# Reading a minibinder interface on an acyl dehydratase

The starting design is a 75-residue minibinder that lays its second strand alongside a strand near the N-terminus of its target, an acyl dehydratase from Actinomycetes.

Target sequence: MPTDTHVVVCDDLDALRGLNCSELPSSDWWLIDQDVIDLFAHATGDHQWIHVDTERAAASAFGTTIAHGYLSLSLVGPLLASVLTVQNCSQVLNYGLEKVRFPAPLASGTRVRLQSRIAAVTEVPGGVSVTVHATLQAEGQNKPVCVAEAVYRYLS

Starting design: GERYRVTATYNRETRTIYVRIRNEDGSPLPRPLSERAIIALIAAARRAMRAELRRRADSPDTIVTVTFIAEVADD

Here is the predicted structure of the unmutated complex.
């Protein structure tokens, strides 16, 4: 699939404040294959058969192994970083989540991309708190595999 | 290294640069760029935009666009 890589680059936190209520460009597609799922299973200790047993999953209603829901969620941060860069910022902290849903499973071997918007930018000590409404889209599916309201702090 | 066409569009009011990256011939990329390539191309876009803004220091234009070819070293 052809792709355009688009990145929004803010000069500083003031520019980031100006992106309040703005849509961000979609990220590129990332392939989530069985190797990625197996690494996440190893890291977390979550080896449920639906994620790691390719033969059993192939025989199941899923038809293939599926990614952990939290693996899908974990992609939001790095995919957001691929479309938004803030200069003159000492660090970006993964502060928290407000609401997360997993409307559809993510089948092994599927490409995903992030669609996101900045829903709120508020003042905090040392910087700003940014609430991102994020949708992780799977290629070829209408239903997203993850919908999240993620909170990041950008510190000066 | 690989060569890319980079278009950087700066908005003086929002102080943001919108960066678009395509093949050297202007066609869409065949596959996603690595993180390393994106970081290098953003640095190049910022350098090119700073130079263009210096040339246009007296300009009233809100939107400033530069397009250039950048090369990224192979892994």

All structures here, and every verdict on whether binding rises or falls, come from computation and have not been checked by experiment.

Binder residues I17, V19 and I21 make backbone hydrogen bonds with target V9, V7 and T5. Salt bridges flank this pairing, from binder R15 to target D12 and D14, and from binder R22 to target D4. The binder's following loop meets the target's N-terminus, while its first helix contributes I38, I42 and R46.

Each step makes one mutation in the parent sequence, the best design up to that point. Residues belong to the binder unless marked as the target's.

## 1. I17L

What happens when I17L moves a side-chain branch in the pairing strand? The design ranks far better and becomes the parent sequence.

Both residues make the same backbone hydrogen bond with target V9. The differences lie nearby: Y10 and R15 now pack against target D11, while T16 loses its packing on target C10 and Y18 loses its hydrogen bond and packing with target H6. Leucine may let the strand settle more favorably toward target D11, though this exchange of contacts hardly explains so large a gain.

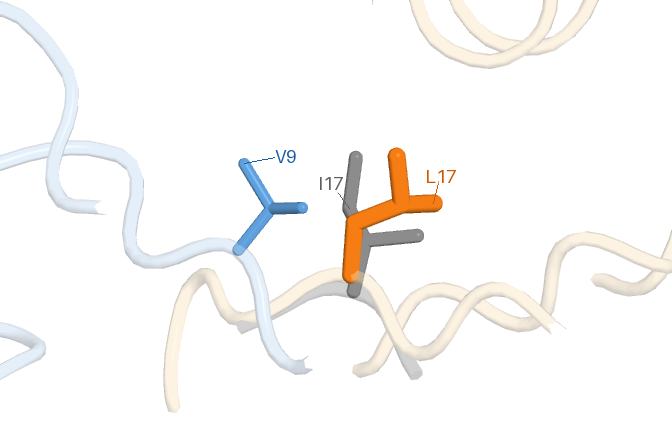
I17L beside target V9, with the old side chain in gray, the new one in orange and the target in blue. Dashes in these pictures mark polar contacts in a single prediction; the text follows the consensus of the predictions, so the two can differ.

## 2. L17Y

How does the same position respond to an aromatic ring, in L17Y? This variant is expected to be a far weaker binder, so leucine stays.

Tyrosine keeps the backbone bond to target V9 and even adds packing against it, so the contacts do not explain the drop. Perhaps the large ring and its hydroxyl fit poorly in a space suited to leucine.

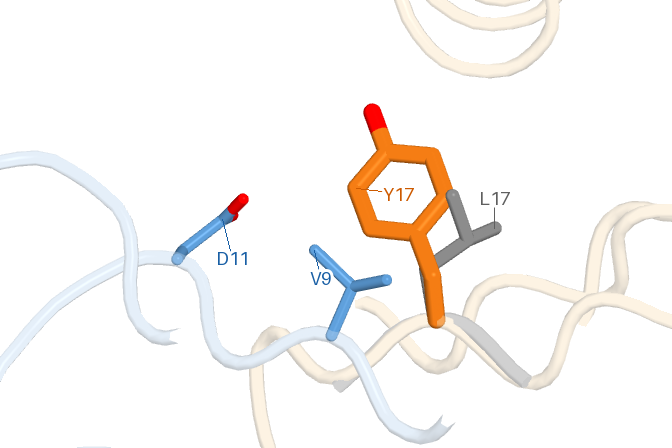
L17Y shown with target V9 and D11.

## 3. L33Y

What does the same exchange do in the loop before the helix? L33Y is disfavored by the calculation and is set aside.

Leucine rests against target T5, whereas tyrosine finds no lasting partner. L29 also loses its backbone bond to target T3, and I38 its packing on target T5. A new salt bridge from R20 to target D4 apparently cannot make up for a disturbed loop.

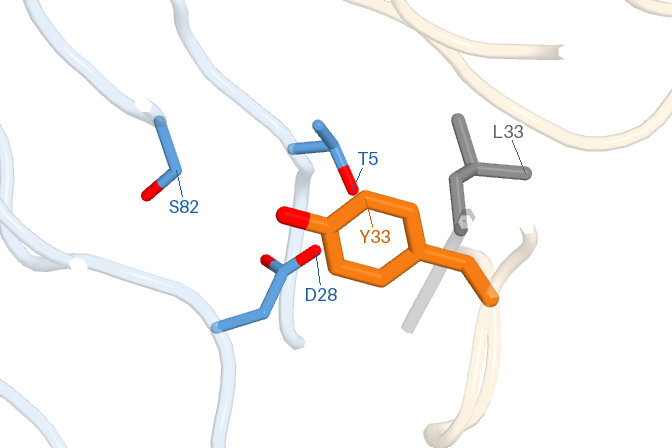
L33Y shown with target T5, D28 and S82.

## 4. V19H

What if V19H puts a polar ring in the middle of the pairing strand? The result ranks far worse, and valine is retained.

V19 bonds through its backbone to target V7. With histidine, the binder cannot be placed reliably on the target, so there are no new contacts to interpret. A plausible inference is that the ring interferes with the close approach of the strands.

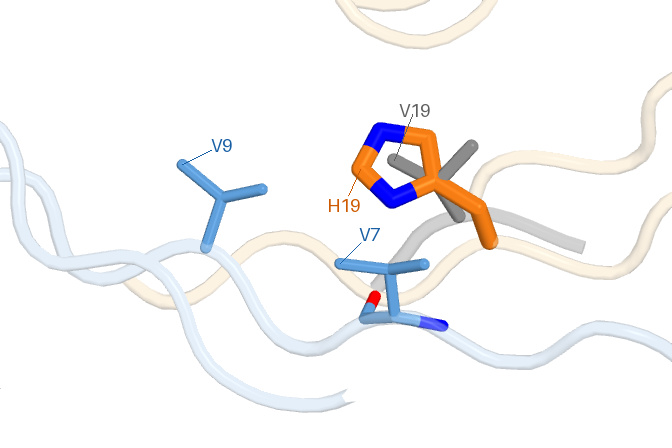
V19H shown with target V7 and V9.

## 5. R22K

Does it matter which positive residue faces target D4? R22K ranks about the same, and the parent sequence keeps arginine.

Arginine packs against target D4 and forms a salt bridge with it, while lysine only grazes it. Meanwhile R20 gains a salt bridge to target D4 and a hydrogen bond to target H6, and P28 loses its packing on target T3. The neighboring arginine may be compensating.

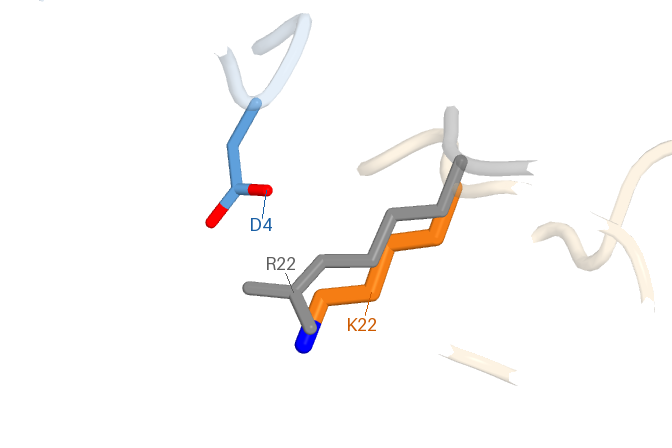
R22K shown with target D4.

## 6. T16V

What comes of trading a hydroxyl for a methyl group in the second strand? T16V gives a better predicted binder and is carried forward.

In the parent sequence, threonine only brushes target V8, V9, C10 and A15. Valine, nearly the same shape, packs against target L19. This largely nonpolar patch probably prefers a side chain with no hydroxyl to pull out of water.

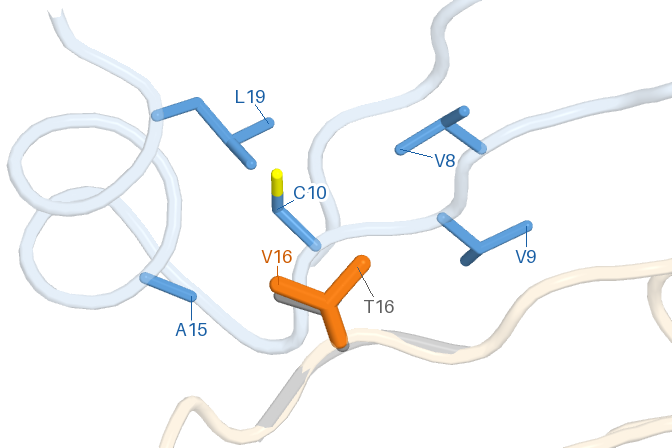
T16V shown with target V8, V9, C10, A15 and L19.

## 7. I42V

And if I42V trims one carbon from the helix face? The calculation favors neither version, so isoleucine remains.

Both side chains pack against target V7 and V9. The shorter one still reaches the same hydrophobic pair, which suggests that the extra carbon contributes little.

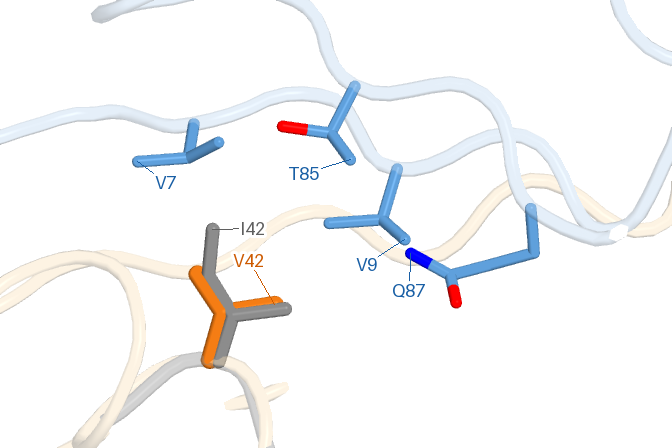
I42V shown with target V7, V9, T85 and Q87.

## 8. P28L

What follows when P28L replaces a rigid loop proline with leucine? The rank is essentially unchanged, and proline is kept.

Proline lies against target P2 and T3, and leucine extends that contact to target D4. Extra contact near a chain end may be worth little, or it may be offset by a more flexible binder loop.

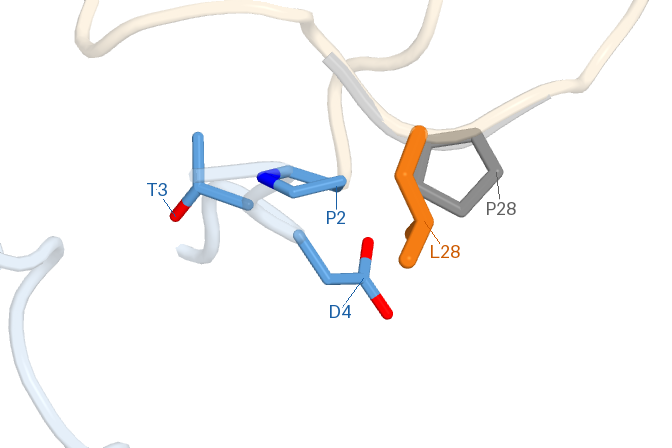
P28L shown with target P2, T3 and D4.

## 9. I38R

How does a long, charged side chain fare at a hydrophobic helix position? I38R is superior by the score and joins the parent sequence.

Isoleucine packs against target T5, whereas arginine reaches target V7 and S82. L33 gives up its own packing on target T5 along the way. No salt bridge appears, so the benefit more likely comes from reach: arginine can lay its carbon chain along a surface while leaving its charged tip in water.

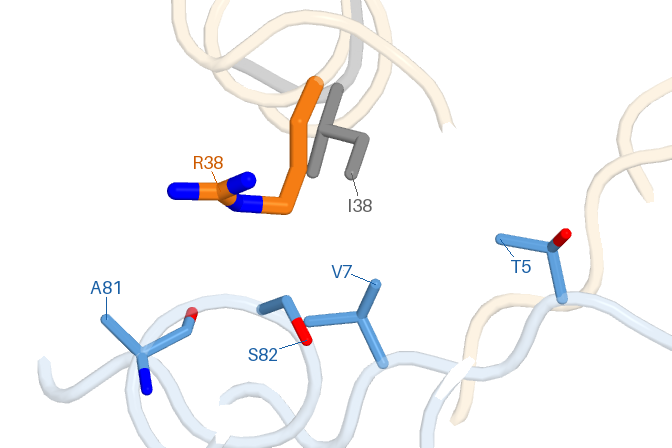
I38R shown with target T5, V7, A81 and S82.

## 10. R46D

What does reversing a charge farther along the helix do? R46D leaves predicted binding about where it was and is not adopted.

Arginine packs against target Q87 and hydrogen-bonds to it. Aspartate loses both interactions and sits near the like charge of target D11. However, R50 gains a salt bridge to target D11 and L17 gains packing on target V9, so the losses and gains may cancel.

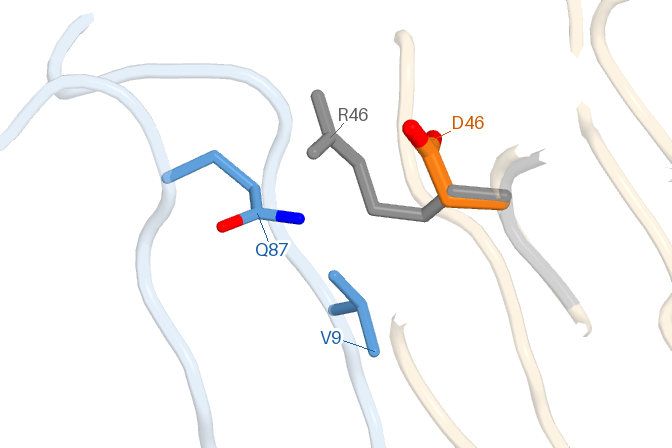
R46D shown with target V9 and Q87.

## 11. T14S

Does removing a methyl group matter in the loop before the pairing strand? T14S ranks level with the parent sequence, which stays as it is.

Threonine and serine each make only glancing contact with target A15. The methyl group seems to have little role at this edge of the interface.

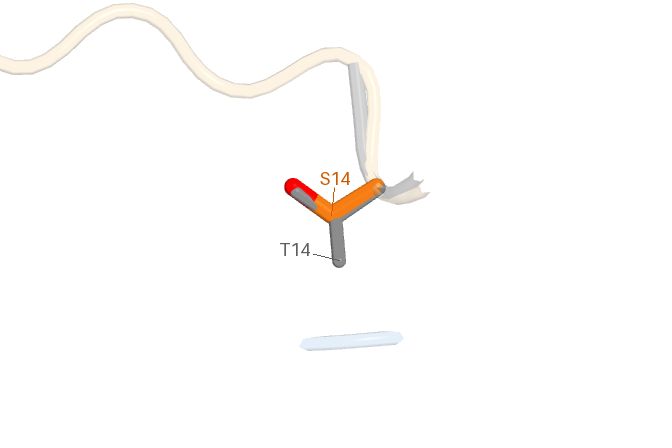
T14S, with no target residue close enough to be drawn.

## 12. R38S

What happens when R38S puts a small polar residue on the helix? The variant is a poorer predicted binder, and arginine stays.

The packing against target V7 and S82 disappears, and serine makes no consistent contact in its place. This supports the idea that position 38 benefits from length, and that polarity alone is not enough.

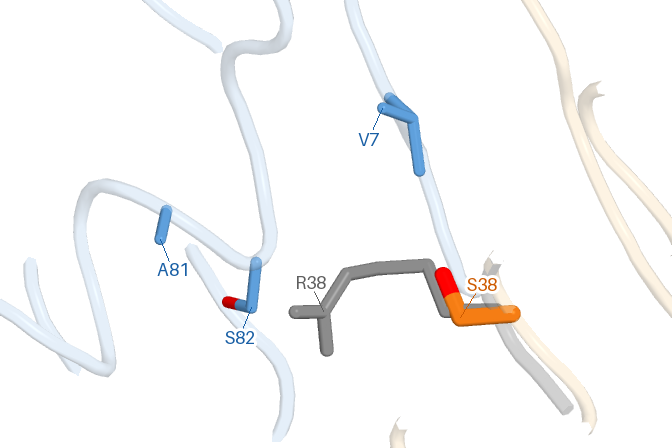
R38S shown with target V7, A81 and S82.

## 13. V19Y

How does tyrosine, a residue common in strands, do at the center of the pairing? V19Y is strongly disfavored by the calculation and is dropped.

Where valine pairs with the backbone of target V7, the tyrosine variant yields no trustworthy arrangement of the complex. Histidine behaves the same way, which points to ring bulk as the shared problem, although no contacts are available to confirm it.

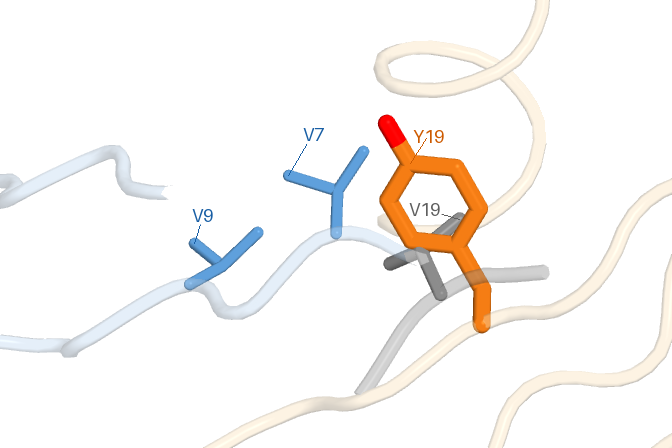
V19Y shown with target V7 and V9.

## 14. R15H

What is the effect of R15H, which sets a mostly neutral residue beside the target's acidic loop? The two designs are comparable by the score, and arginine is retained.

Histidine loses the salt bridge to target D12 but preserves both the backbone hydrogen bond and the packing with target D11. Those shared contacts may matter more than the charge pair at this end of the strand.

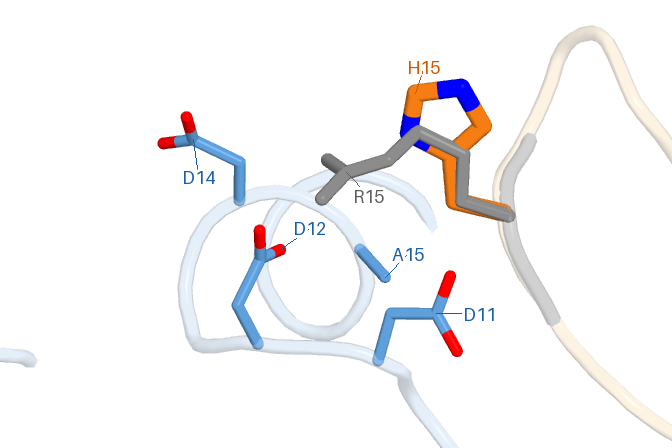
R15H shown with target D11, D12, D14 and A15.

## 15. V19I

What about V19I, which adds one carbon in the middle of the pairing strand? It is expected to bind about as well as the parent sequence, so valine remains.

Isoleucine keeps the backbone bond to target V7 and adds packing on target V9, with no evident benefit. Like valine, it is aliphatic and branches next to the backbone, which may be why it fits where the two rings do not.

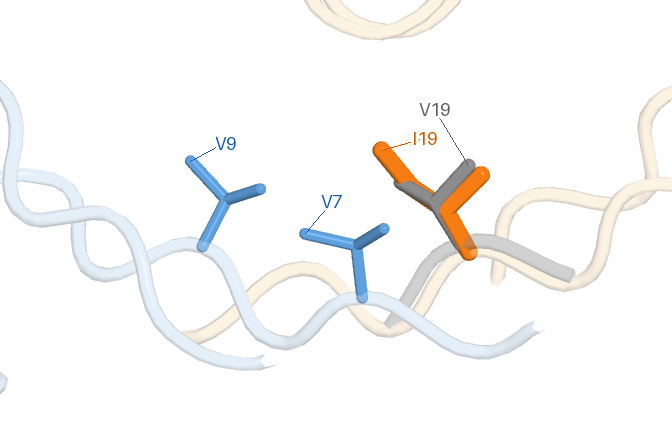
V19I shown with target V7 and V9.

## 16. V66T

Does a new hydroxyl on the binder's third strand change anything? V66T makes no appreciable difference to the ranking and is left out.

Neither residue holds a steady contact with the target. Their similar shapes and shared preference for strands probably leave the binder's fold undisturbed.

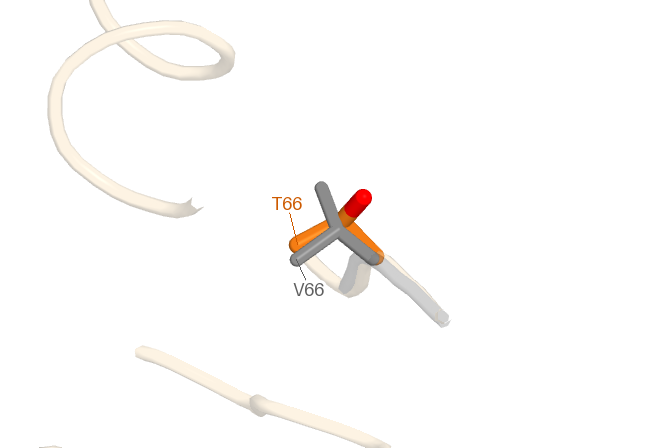
V66T, with no target residue near enough to show.

## 17. Y18L

How does the pairing strand respond when Y18L removes an aromatic ring? The calculation has no clear preference, and tyrosine stays.

Tyrosine leans on target V8, while leucine leans on target H6. Those two residues lie on the same face of the target strand, so one modest contact appears to substitute for another.

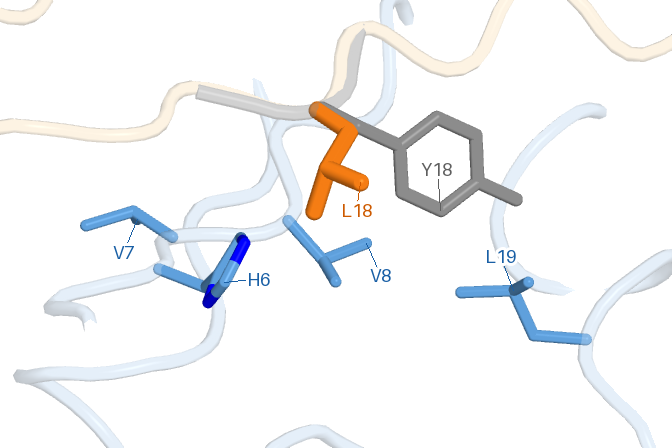
Y18L shown with target H6, V7, V8 and L19.

## 18. L29I

What does shifting a side-chain branch do in the loop after the pairing strand? L29I ranks about the same, and the parent sequence is unchanged.

Both residues merely skim target T3 and T5, so their shapes probably matter little to the target. R22 gains packing on target D4, without a noticeable effect on the outcome.

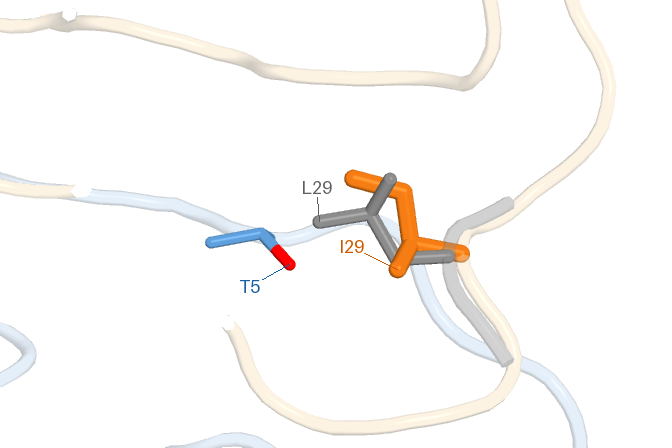
L29I shown with target T5.

## What this target wants from a binder

The best design overall carries T16V/I17L/I38R and ranks far better than the start, with a confidently predicted interface.

Final design: GERYRVTATYNRETRVLYVRIRNEDGSPLPRPLSERARIALIAAARRAMRAELRRRADSPDTIVTVTFIAEVADD

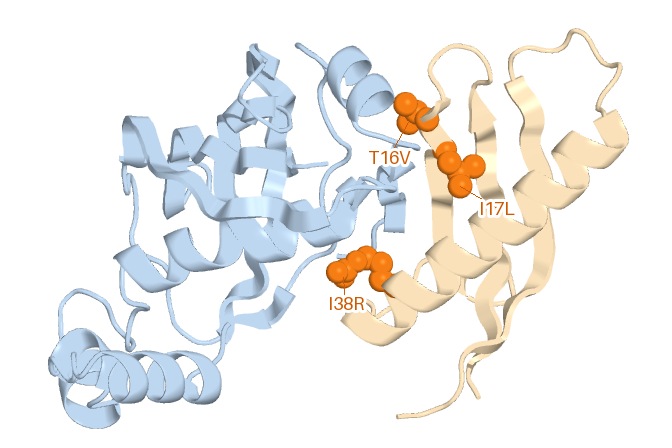
The whole final complex, with the target in pale blue, the binder in pale orange and the side chains of T16V/I17L/I38R as orange spheres.

The predictions favor a binder strand whose positions 15, 17, 19 and 21 pair through the backbone with target D11, V9, T5's neighbor V7, and T5 itself. Along it, they prefer leucine at 17, valine or isoleucine at 19, and nonpolar valine at 16 against target L19. Y10 adds a hydrogen bond and packing at target D11. R15 and R22 form salt bridges with target D12 and D4, although histidine at 15 or lysine at 22 does about as well.

On the helix, the predictions favor the long reach of arginine at 38 toward target V7 and S82, and accept either isoleucine or valine at 42 over target V7 and V9. Positions 14, 18, 28, 29, 46 and 66 each tolerate the one alternative tried.

The choices to avoid are tyrosine at 17 or 33, histidine or tyrosine at 19, and a side chain as short as serine at 38. Added contact alone is a poor guide: at positions 17, 19 and 28, a side chain can touch more of the target without any gain in predicted binding.